# Nanobody design against a Photorhabdus Fels-1 Propage domain-containing protein

Target, the Fels-1 Propage domain-containing protein from Photorhabdus (possibly one domain of it): MKTKLIIASLFLLSFPTLATTKAANIFFPVKGVICDKKGKYCADQQGVSVKLTEKHLGKKAAEHLKNEIGDGKDIDFSSFTLSNGVHCENKERKCYKDRYFPRTEVNKEFTQKMYE

Starting nanobody, numbered sequentially like the target: EVQLVESGGGLVQAGESLRLSCAASGSNTKLYIEGWYRQPPGKQREGVAAIDDGGSITYAESVKGRFAISKANAKNTVYLQMNSLRPEDTAVYYCKVETAFLTYWGQGTQVTVSS

Modelled complex:
């Protein structure tokens, strides 16, 4: 068996570089507060917040969020989906893998950082 | 700003059918009409049926085989065909829509199924 032609290590090196796309758009400036640079909003246990968005993402993000909210009609501020697909429900004090029902998979890291 | 128009509710007899519709418009961002939730009298809101942009469908076990969700691609509209209705299907039915970050609920349409 000739080991000199095993290219498996080269394929592994290639894949990590493709997998390093930046997913760091989501951060927790303090415990219980989550911000999403791609989504241009921040939220806490009180919900999506213009004030927190201005504080952590700046005035342009806050004005963008204010314009999207408008008069706030029909909006549930306590339920939100992050740009990585993670979905948080303040009333349940949990973040999930996605926004769909039935709830199947808790995202433990986000749940801990938001609610624990 | 997102606008939702729900329709199709009403009062029917057990065994009959209704078709609900939800149309969403008015946002600069892509809209995801997730599907339908309902709130029975004195109970919490529960999921009924969902369909994503790729056509993947989920049903609550209690409605599987009786209800069918579909969408009209060109109209940004989602339908719920409700067949073989039962008194326990009595609820306010809500359309759920999301942008990338905000969750919207329709105002709700009453479905009442008498025995």
């Amino acid at each position: 068996m000739k080991t000199k032609l095993i290219i498996a290590s080269l394929f592994l090196l290639s894949f990590p570089t493709l997998a390093t796309t930046k997913a760091a758009n989501i951060f927790f400036p303090v415990k219980g507060v989550i911000c999403d640079k791609k989504g241009k909003y921040c939220a806490d246990q009180q919900g999506v917040s213009v004030k927190l968005t201005e504080k952590h993402l700046g005035k342009k993000a806050a004005e963008h969020l204010k314009n999207e909210i408008g008069d706030g009609k029909d909006i549930d501020f306590s339920s939100f989906t992050l740009s990585n697909g993670v979905h948080c429900e303040n009333k349940e004090r949990k973040c999930y893998k996605d926004r769909y029902f039935p709830r199947t998979e808790v995202n433990k890291e986000f749940t801990q950082k938001m609610y624990e | 700003e997102v606008q939702l128009v729900e329709s199709g509710g009403g009062l029917v007899q057990a065994g009959e059918s209704l078709r609900l519709s939800c149309a969403a418009s008015g946002s600069n961002t892509k809209l995801y009409i997730e599907g339908w939730y309902r709130q029975p009298p004195g109970k919490q809101r529960e999921g009924v049926a969902a369909i994503d942009d790729g056509g993947s469908i989920t049903y609550a076990e209690s409605v599987k085989g009786r209800f069918a969700i579909s969408k009209a691609n060109a109209k940004n509209t989602v339908y719920l065909q409700m067949n073989s209705l039962r008194p326990e299907d009595t609820a306010v039915y809500y359309c759920k829509v999301e942008t990338a970050f905000l969750t919207y609920w329709g105002q709700g349409t009453q479905v009442t199924v008498s025995s």

All structures and binding effects described here were computed, not measured.

## Round 1: Glu34Phe/Lys96Asp/Leu102Ile/Thr103Asn

In the starting design, the first reference, binder Glu34 rested on target Tyr100 and Lys96 lay near target Arg103. In CDR3, Leu102 touched target Val48, Glu68 and Ile75, while Thr103 hydrogen-bonded to the target backbone at Asp76 and Ser79.

For this variant, predicted affinity fell far below that of the reference. No reliable complex emerged, so no single replacement could be blamed, and none was kept.

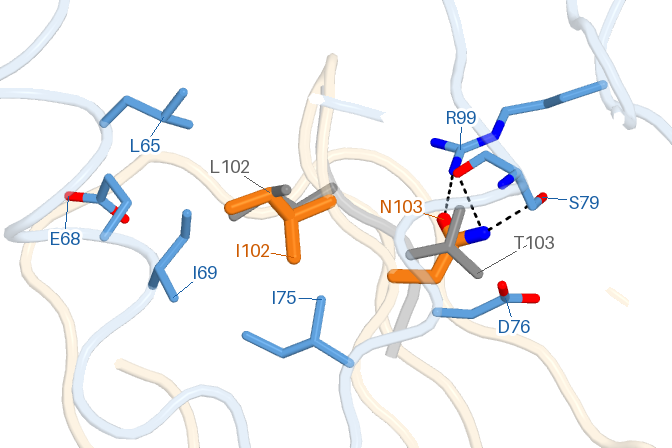
Thr103Asn and Leu102Ile with target Glu68, Ile75, Asp76 and Ser79, showing old side chains in gray, new ones in orange and target residues in blue. Each close-up shows one of several predicted models, with close polar atoms joined by dashes; some don't hold up in repeat predictions, and the text doesn't count them.

## Round 2: Phe101Tyr

The binder's Phe101, in CDR3, lay against target Tyr41, Leu65 and Glu68. Phe101Tyr was predicted to be probably indistinguishable from the reference and was not kept. Tyrosine touched target Gly39 and Tyr41, suggesting that the ring's contacts with Leu65 and Glu68 were replaceable.

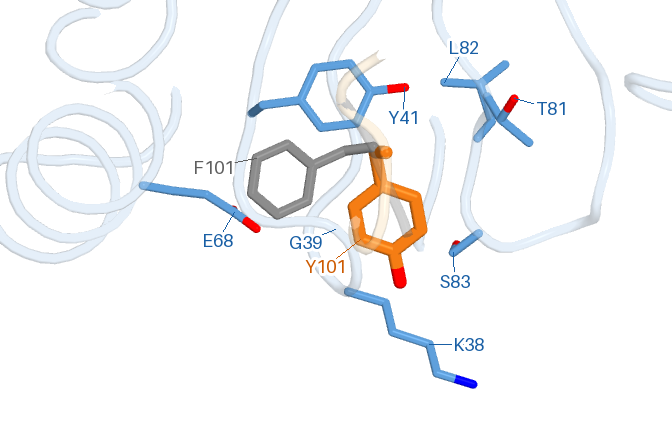
Phe101Tyr with target Gly39, Tyr41 and Glu68.

## Round 3: Ala50Lys

Ala50, in CDR2, touched the target's own Phe101. Ala50Lys was expected to weaken binding greatly and was dropped. Lysine still reached that ring, but binder Glu34 lost contact with target Tyr100. A long, charged side chain may have crowded this aromatic patch.

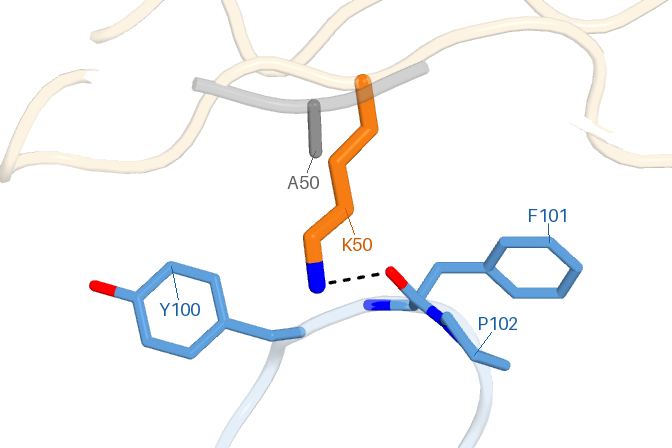
Ala50Lys with target Tyr100, Phe101 and Pro102.

## Round 4: Ala50Tyr/Lys96Glu/Phe101Asn/Thr103Asn

Binder Ala50 met target Phe101, and Lys96 sat near target Arg103. Binder Phe101 leaned on target Tyr41, Leu65 and Glu68, and Thr103 on target Asp76 and Ser79.

The replacements rendered the binder far less potent in predicted binding and were discarded. The binder could not be placed with confidence. As in round 1, any benefit from an acidic residue near target Arg103 failed to rescue the combination.

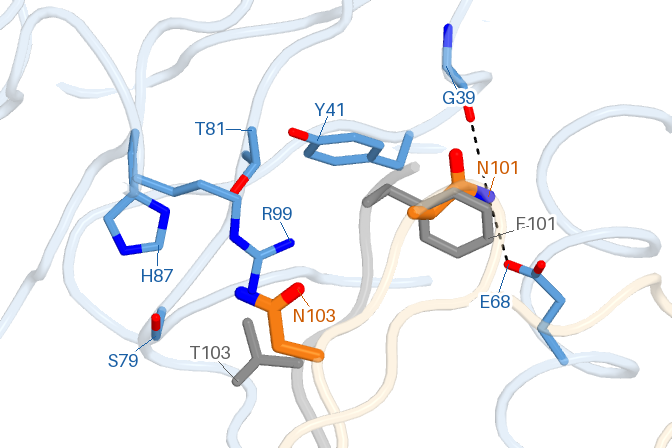
Phe101Asn and Thr103Asn with target Tyr41, Glu68, Ser79 and Thr81.

## Round 5: Tyr104Ile

Tyr104, at the end of CDR3, rested on target Ile75. In the Tyr104Ile variant, the modelled interaction was weakened, so tyrosine stayed. Isoleucine touched target Asp74 instead, trading a hydrophobic partner for a charged one that probably suited it less.

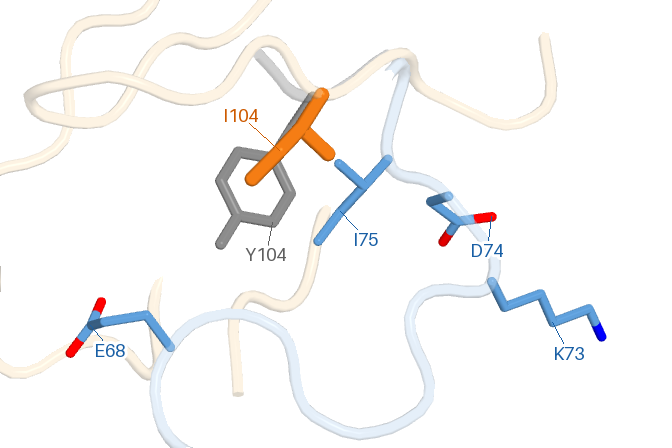
Tyr104Ile with target Asp74 and Ile75.

## Round 6: Tyr32His/Ala100Val/Phe101Trp/Leu102Ile

Tyr32, in CDR1, lay against target Arg99, while Ala100, in CDR3, only grazed target Thr81. Binder Phe101 and Leu102 together covered target Tyr41, Val48, Leu65, Glu68 and Ile75.

Computed affinity fell sharply, and the reference stood. No dependable binding geometry was found. Enlarging or reshaping consecutive CDR3 side chains may have spoiled the loop's fit.

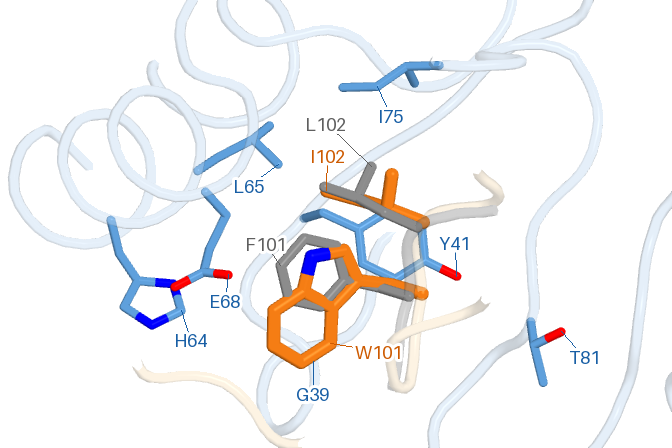
Phe101Trp and Leu102Ile with target Tyr41, Leu65, Glu68 and Ile75.

## Round 7: Tyr59Trp

Tyr59, in CDR2, just brushed target Phe101. Predicted binding for Tyr59Trp was probably no different from the reference, which was retained. Tryptophan made the same marginal contact, so a larger ring apparently had little to offer at this edge.

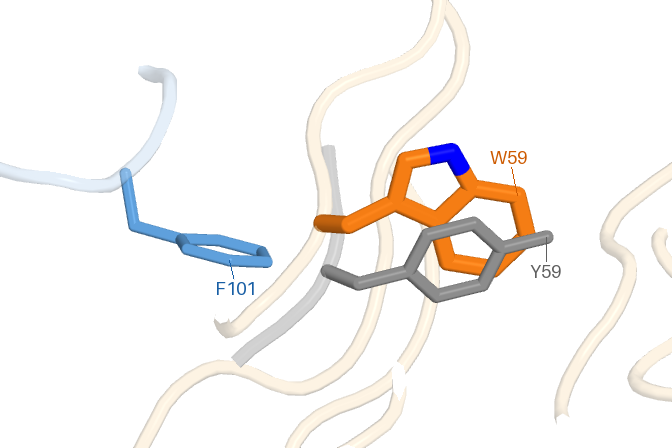
Tyr59Trp with target Phe101.

## Round 8: Asp52Tyr/Thr58Phe/Phe101Val/Leu102Ile

In CDR2, Asp52 touched target Tyr100 and Thr58 touched target Phe101. Binder Phe101 and Leu102 shared target Glu68, with other partners including Tyr41 and Val48.

The set was expected to weaken binding severely and was rejected. It gave no trustworthy complex, leaving open whether the bulkier CDR2 or the β-branched CDR3 residues did the damage.

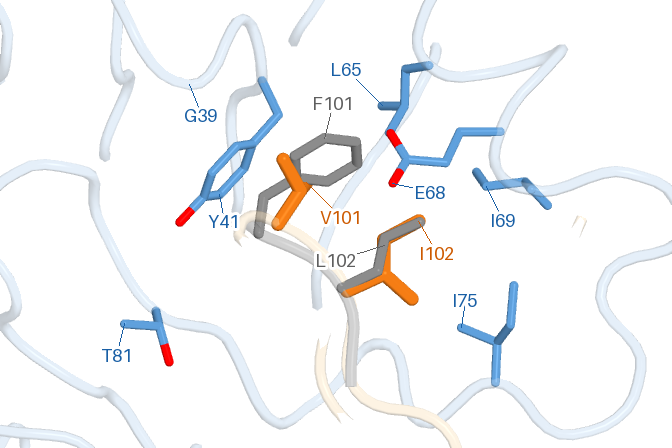
Phe101Val and Leu102Ile with target Tyr41, Leu65, Glu68 and Ile75.

## Round 9: Leu102Thr

Binder Leu102 sat against target Val48, Ile75 and the helix residue Glu68. Leu102Thr made the binder a far less potent partner in the prediction, and leucine stayed.

This replacement alone left the binding mode uncertain. Threonine is shorter, more polar and β-branched, and probably could not fill the largely hydrophobic site. Isoleucine shares that branching and appeared in the losing sets of rounds 1, 6 and 8, although it was never isolated.

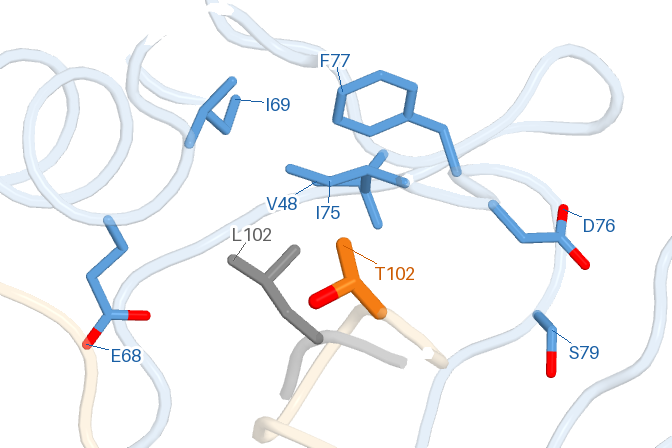
Leu102Thr with target Val48, Glu68 and Ile75.

## Round 10: Thr103His

Binder Thr103 lay against target Asp76 and Ser79, hydrogen-bonding to the backbone of each. With Thr103His, the computed interaction was weakened, and the reference stood.

Histidine kept the backbone bond to target Asp76 but left Ser79, touching Phe80 and bonding to Thr81. Neighboring CDR3 residues gained contacts, yet binder Glu34 and Thr58 parted from target Tyr100 and Phe101. The larger residue may have tilted the binder away from that loop.

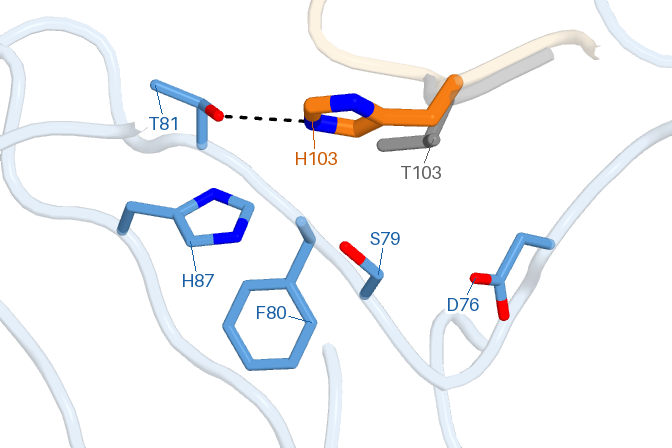
Thr103His with target Asp76, Ser79, Phe80 and Thr81.

## Round 11: Ala50Asn/Lys96Gly/Phe101Met/Tyr104Phe

Binder Ala50 touched target Phe101, Lys96 neighbored target Arg103, and Tyr104 met target Ile75. Binder Phe101 contacted target Tyr41, Leu65 and Glu68.

Predicted affinity dropped steeply relative to the reference, and nothing was carried forward. Without a credible complex, contacts could not explain the loss.

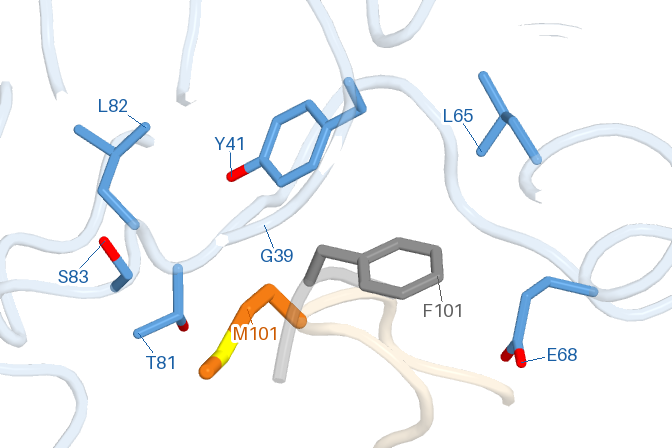
Phe101Met with target Tyr41, Leu65 and Glu68.

## Round 12: Glu98His

Glu98, in CDR3, hydrogen-bonded to target Thr81 and lay against target Arg99, forming a salt bridge. Glu98His was flagged as probably much tighter in predicted binding and became the reference.

Histidine stayed against target Arg99 and hydrogen-bonded to it, giving up the salt bridge and the Thr81 bond. A negative charge was evidently unnecessary here. The flat ring may have suited the arginine better, though these local contacts hardly explained so large a gain.

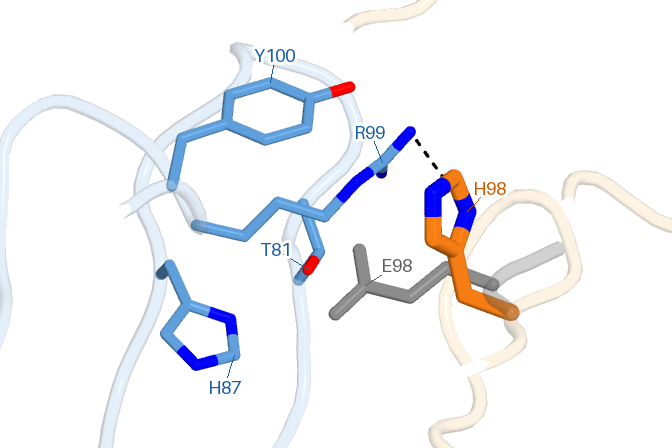
Glu98His with target Thr81, His87, Arg99 and Tyr100.

## Round 13: Asp52Phe/Asp53Val/His98Leu/Phe101Asn

In the new reference, binder Asp52 touched target Tyr100, while its CDR2 neighbor Asp53 hydrogen-bonded to Tyr100 and formed a salt bridge with target Arg99. Binder His98 also held Arg99, and binder Phe101 met target Tyr41 and the backbone of Thr81.

The combination was expected to weaken binding greatly and was dropped. Binder Phe52 and Leu98 touched target Arg99, and Glu34 gained a salt bridge to it, but Val53 scarcely reached it. Binder Asn101 lacked the Thr81 bond, and Thr103 lost target Ser79. The lost hydrogen bonds plausibly outweighed the new contacts.

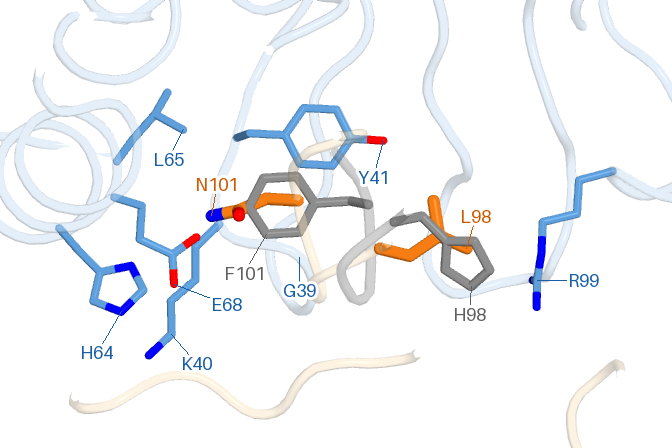
Phe101Asn and His98Leu with target Tyr41, Leu65 and Arg99.

## Round 14: Tyr59Phe/Tyr104Trp

Binder Tyr59 skimmed target Phe101, and Tyr104 rested on target Asp74 and Ile75. The pair rendered the binder less potent in modelled binding and was not kept.

Phe59 had no stable contact, while Trp104 retained the tyrosine's partners. CDR1 gained contacts with target Arg99 and Tyr100, but Arg99 lost its salt bridge to binder Asp53 and its hydrogen bond to His98. That exchange may have been costly, though it could not be assigned to either replacement.

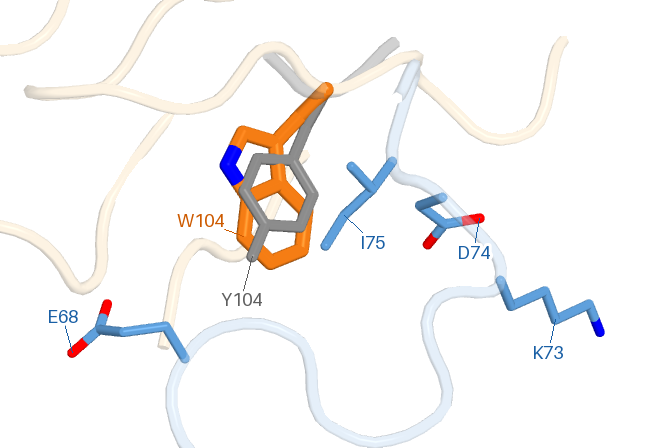
Tyr104Trp with target Asp74 and Ile75.

## Round 15: Ala100Glu

Binder Ala100 made only glancing contact with target Thr81 and Arg99. In the Ala100Glu variant, the predicted interaction was preserved, and the reference was unchanged. Glutamate remained just as peripheral and formed no salt bridge with the arginine, which probably explained the lack of effect.

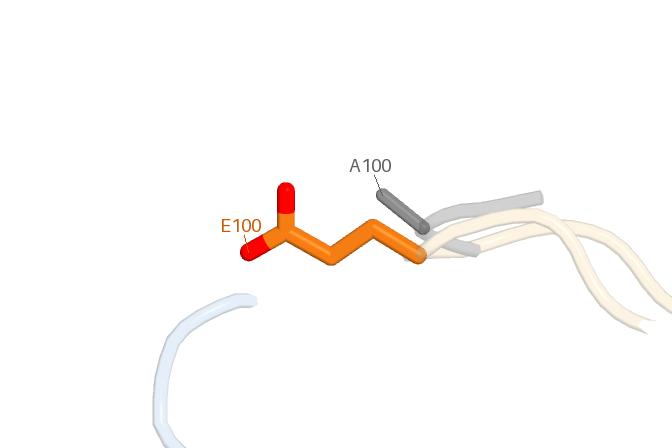
Ala100Glu, with no target residue near enough to be drawn.

## Round 16: Ile33Gln/Phe101His

Ile33, in CDR1, had no lasting contact with the target. Binder Phe101 leaned on target Tyr41 and paired backbone to backbone with Thr81. For this variant, predicted affinity rose, and it became the reference.

His101 kept those contacts, and Gln33 reached target Tyr100. Binder Tyr32 met target Arg99 and the backbone of binder Leu4 bonded to target Asp74, although Asp53 and His98 lost their polar links to Arg99. Glutamine may have extended the interface while histidine preserved a ring against Tyr41, but neither was tested alone.

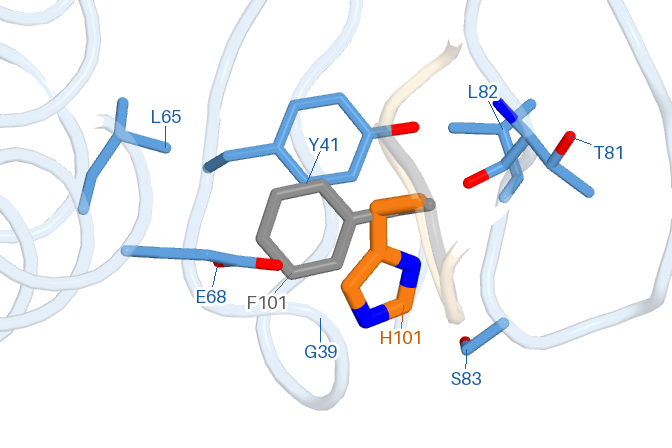
Phe101His with target Gly39, Tyr41 and Thr81.

## Round 17: Tyr32Phe/Asp52Asn/Thr58Ser/His98Lys

Binder Tyr32 and His98 lay against target Arg99, Asp52 against target Tyr100, and Thr58 against target Phe101 and Pro102. The variant was computed to bind probably about as tightly as the reference and was not adopted.

Phe32 stayed on Arg99. Asn52 and Ser58 hydrogen-bonded to the backbone of target Phe101, and Lys98 to that of Arg99. Lysine also touched target His87 but approached the positive Arg103, and binder Gln33 no longer lay against Tyr100. Repulsion and lost packing may have offset the new bonds.

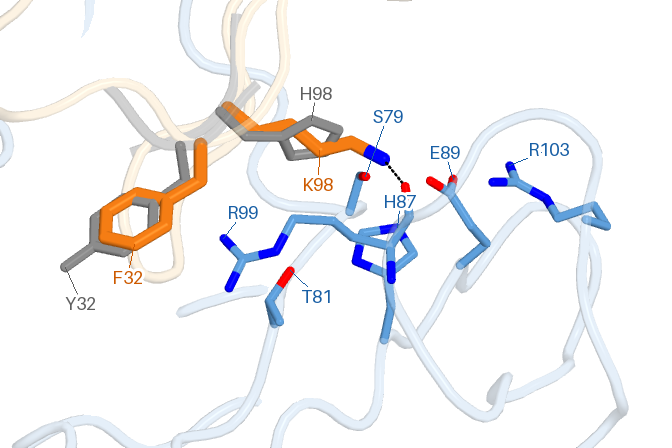
His98Lys and Tyr32Phe with target His87, Arg99 and Arg103.

## Round 18: Asp52Thr/Thr58Asn/Ala100Glu/Thr103Val

Binder Asp52 touched target Tyr100, Thr58 touched target Phe101 and Pro102, and the Ala100 backbone bonded to target Arg99. Binder Thr103 contacted and hydrogen-bonded to target Asp76 and Ser79. The set was expected to improve binding and became the reference.

Thr52, Asn58 and Glu100 kept their predecessors' contacts. Val103, similar in shape to threonine, lost the Ser79 hydrogen bonds but retained the packing and the Asp76 backbone bond. Binder Gln33 gained bonds to the target backbone at Arg99 and Phe101. A closer fit on that loop may have supplied the gain, which could not be credited to any one replacement.

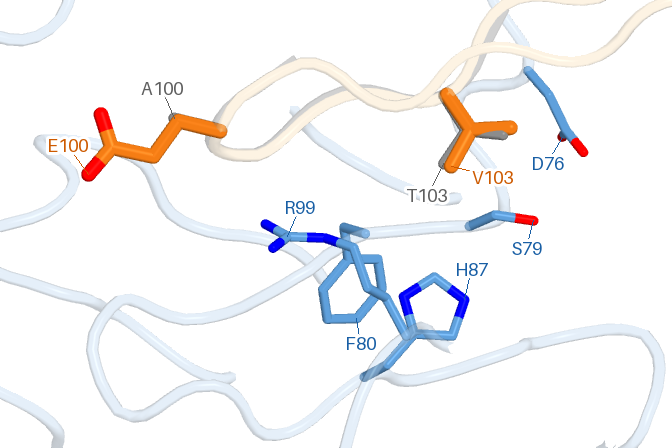
Thr103Val and Ala100Glu with target Asp76, Ser79 and Arg99.

## Final design

The best design carried Ile33Gln/Asp52Thr/Thr58Asn/Glu98His/Ala100Glu/Phe101His/Thr103Val, from rounds 12, 16 and 18. It was predicted to bind far better than the start, with a confidently modelled interface.

Final sequence: EVQLVESGGGLVQAGESLRLSCAASGSNTKLYQEGWYRQPPGKQREGVAAITDGGSINYAESVKGRFAISKANAKNTVYLQMNSLRPEDTAVYYCKVHTEHLVYWGQGTQVTVSS

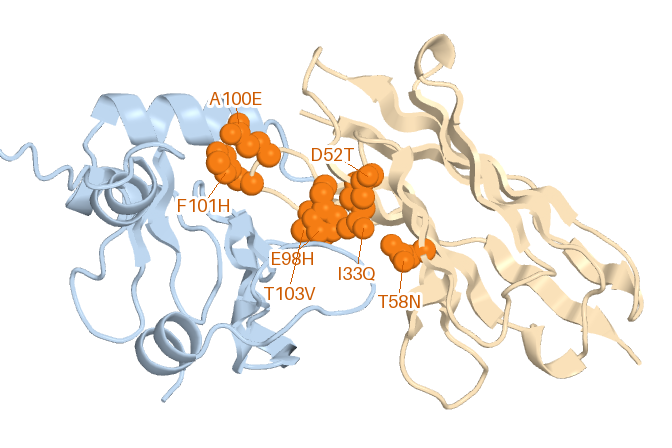
The final complex, with the target in pale blue, the binder in pale orange and side chains that differ from the start as orange spheres.

## What the target wants from a binder

The predictions favored a binder whose backbone paired with target Thr81, Asp76 and Asp74 through positions 101, 103 and 105. Along that stretch, they favored a single aromatic ring at 101 against target Tyr41, leucine at 102 against target Val48 and Glu68, compact valine or threonine at 103, and tyrosine at 104 over target Ile75.

The target loop from Arg99 to Pro102 carried most of the remaining interface. Histidine at binder position 98, against Arg99, gave the only gain traced to a single replacement. The best design also offered this loop an aromatic ring at 32, a hydrogen-bonding glutamine at 33, alanine at 50 and small polar residues at 52 and 58. Positions 59 and 100 tolerated the single replacements tried.

The predictions disfavored lysine at binder position 50, threonine at 102, histidine at 103 and isoleucine at 104. Bulky aromatics at 50, 52 or 58, nonaromatic residues at 101, isoleucine at 102, tryptophan at 104 and replacements of Lys96 appeared only in losing combinations, so the case for avoiding each was less certain.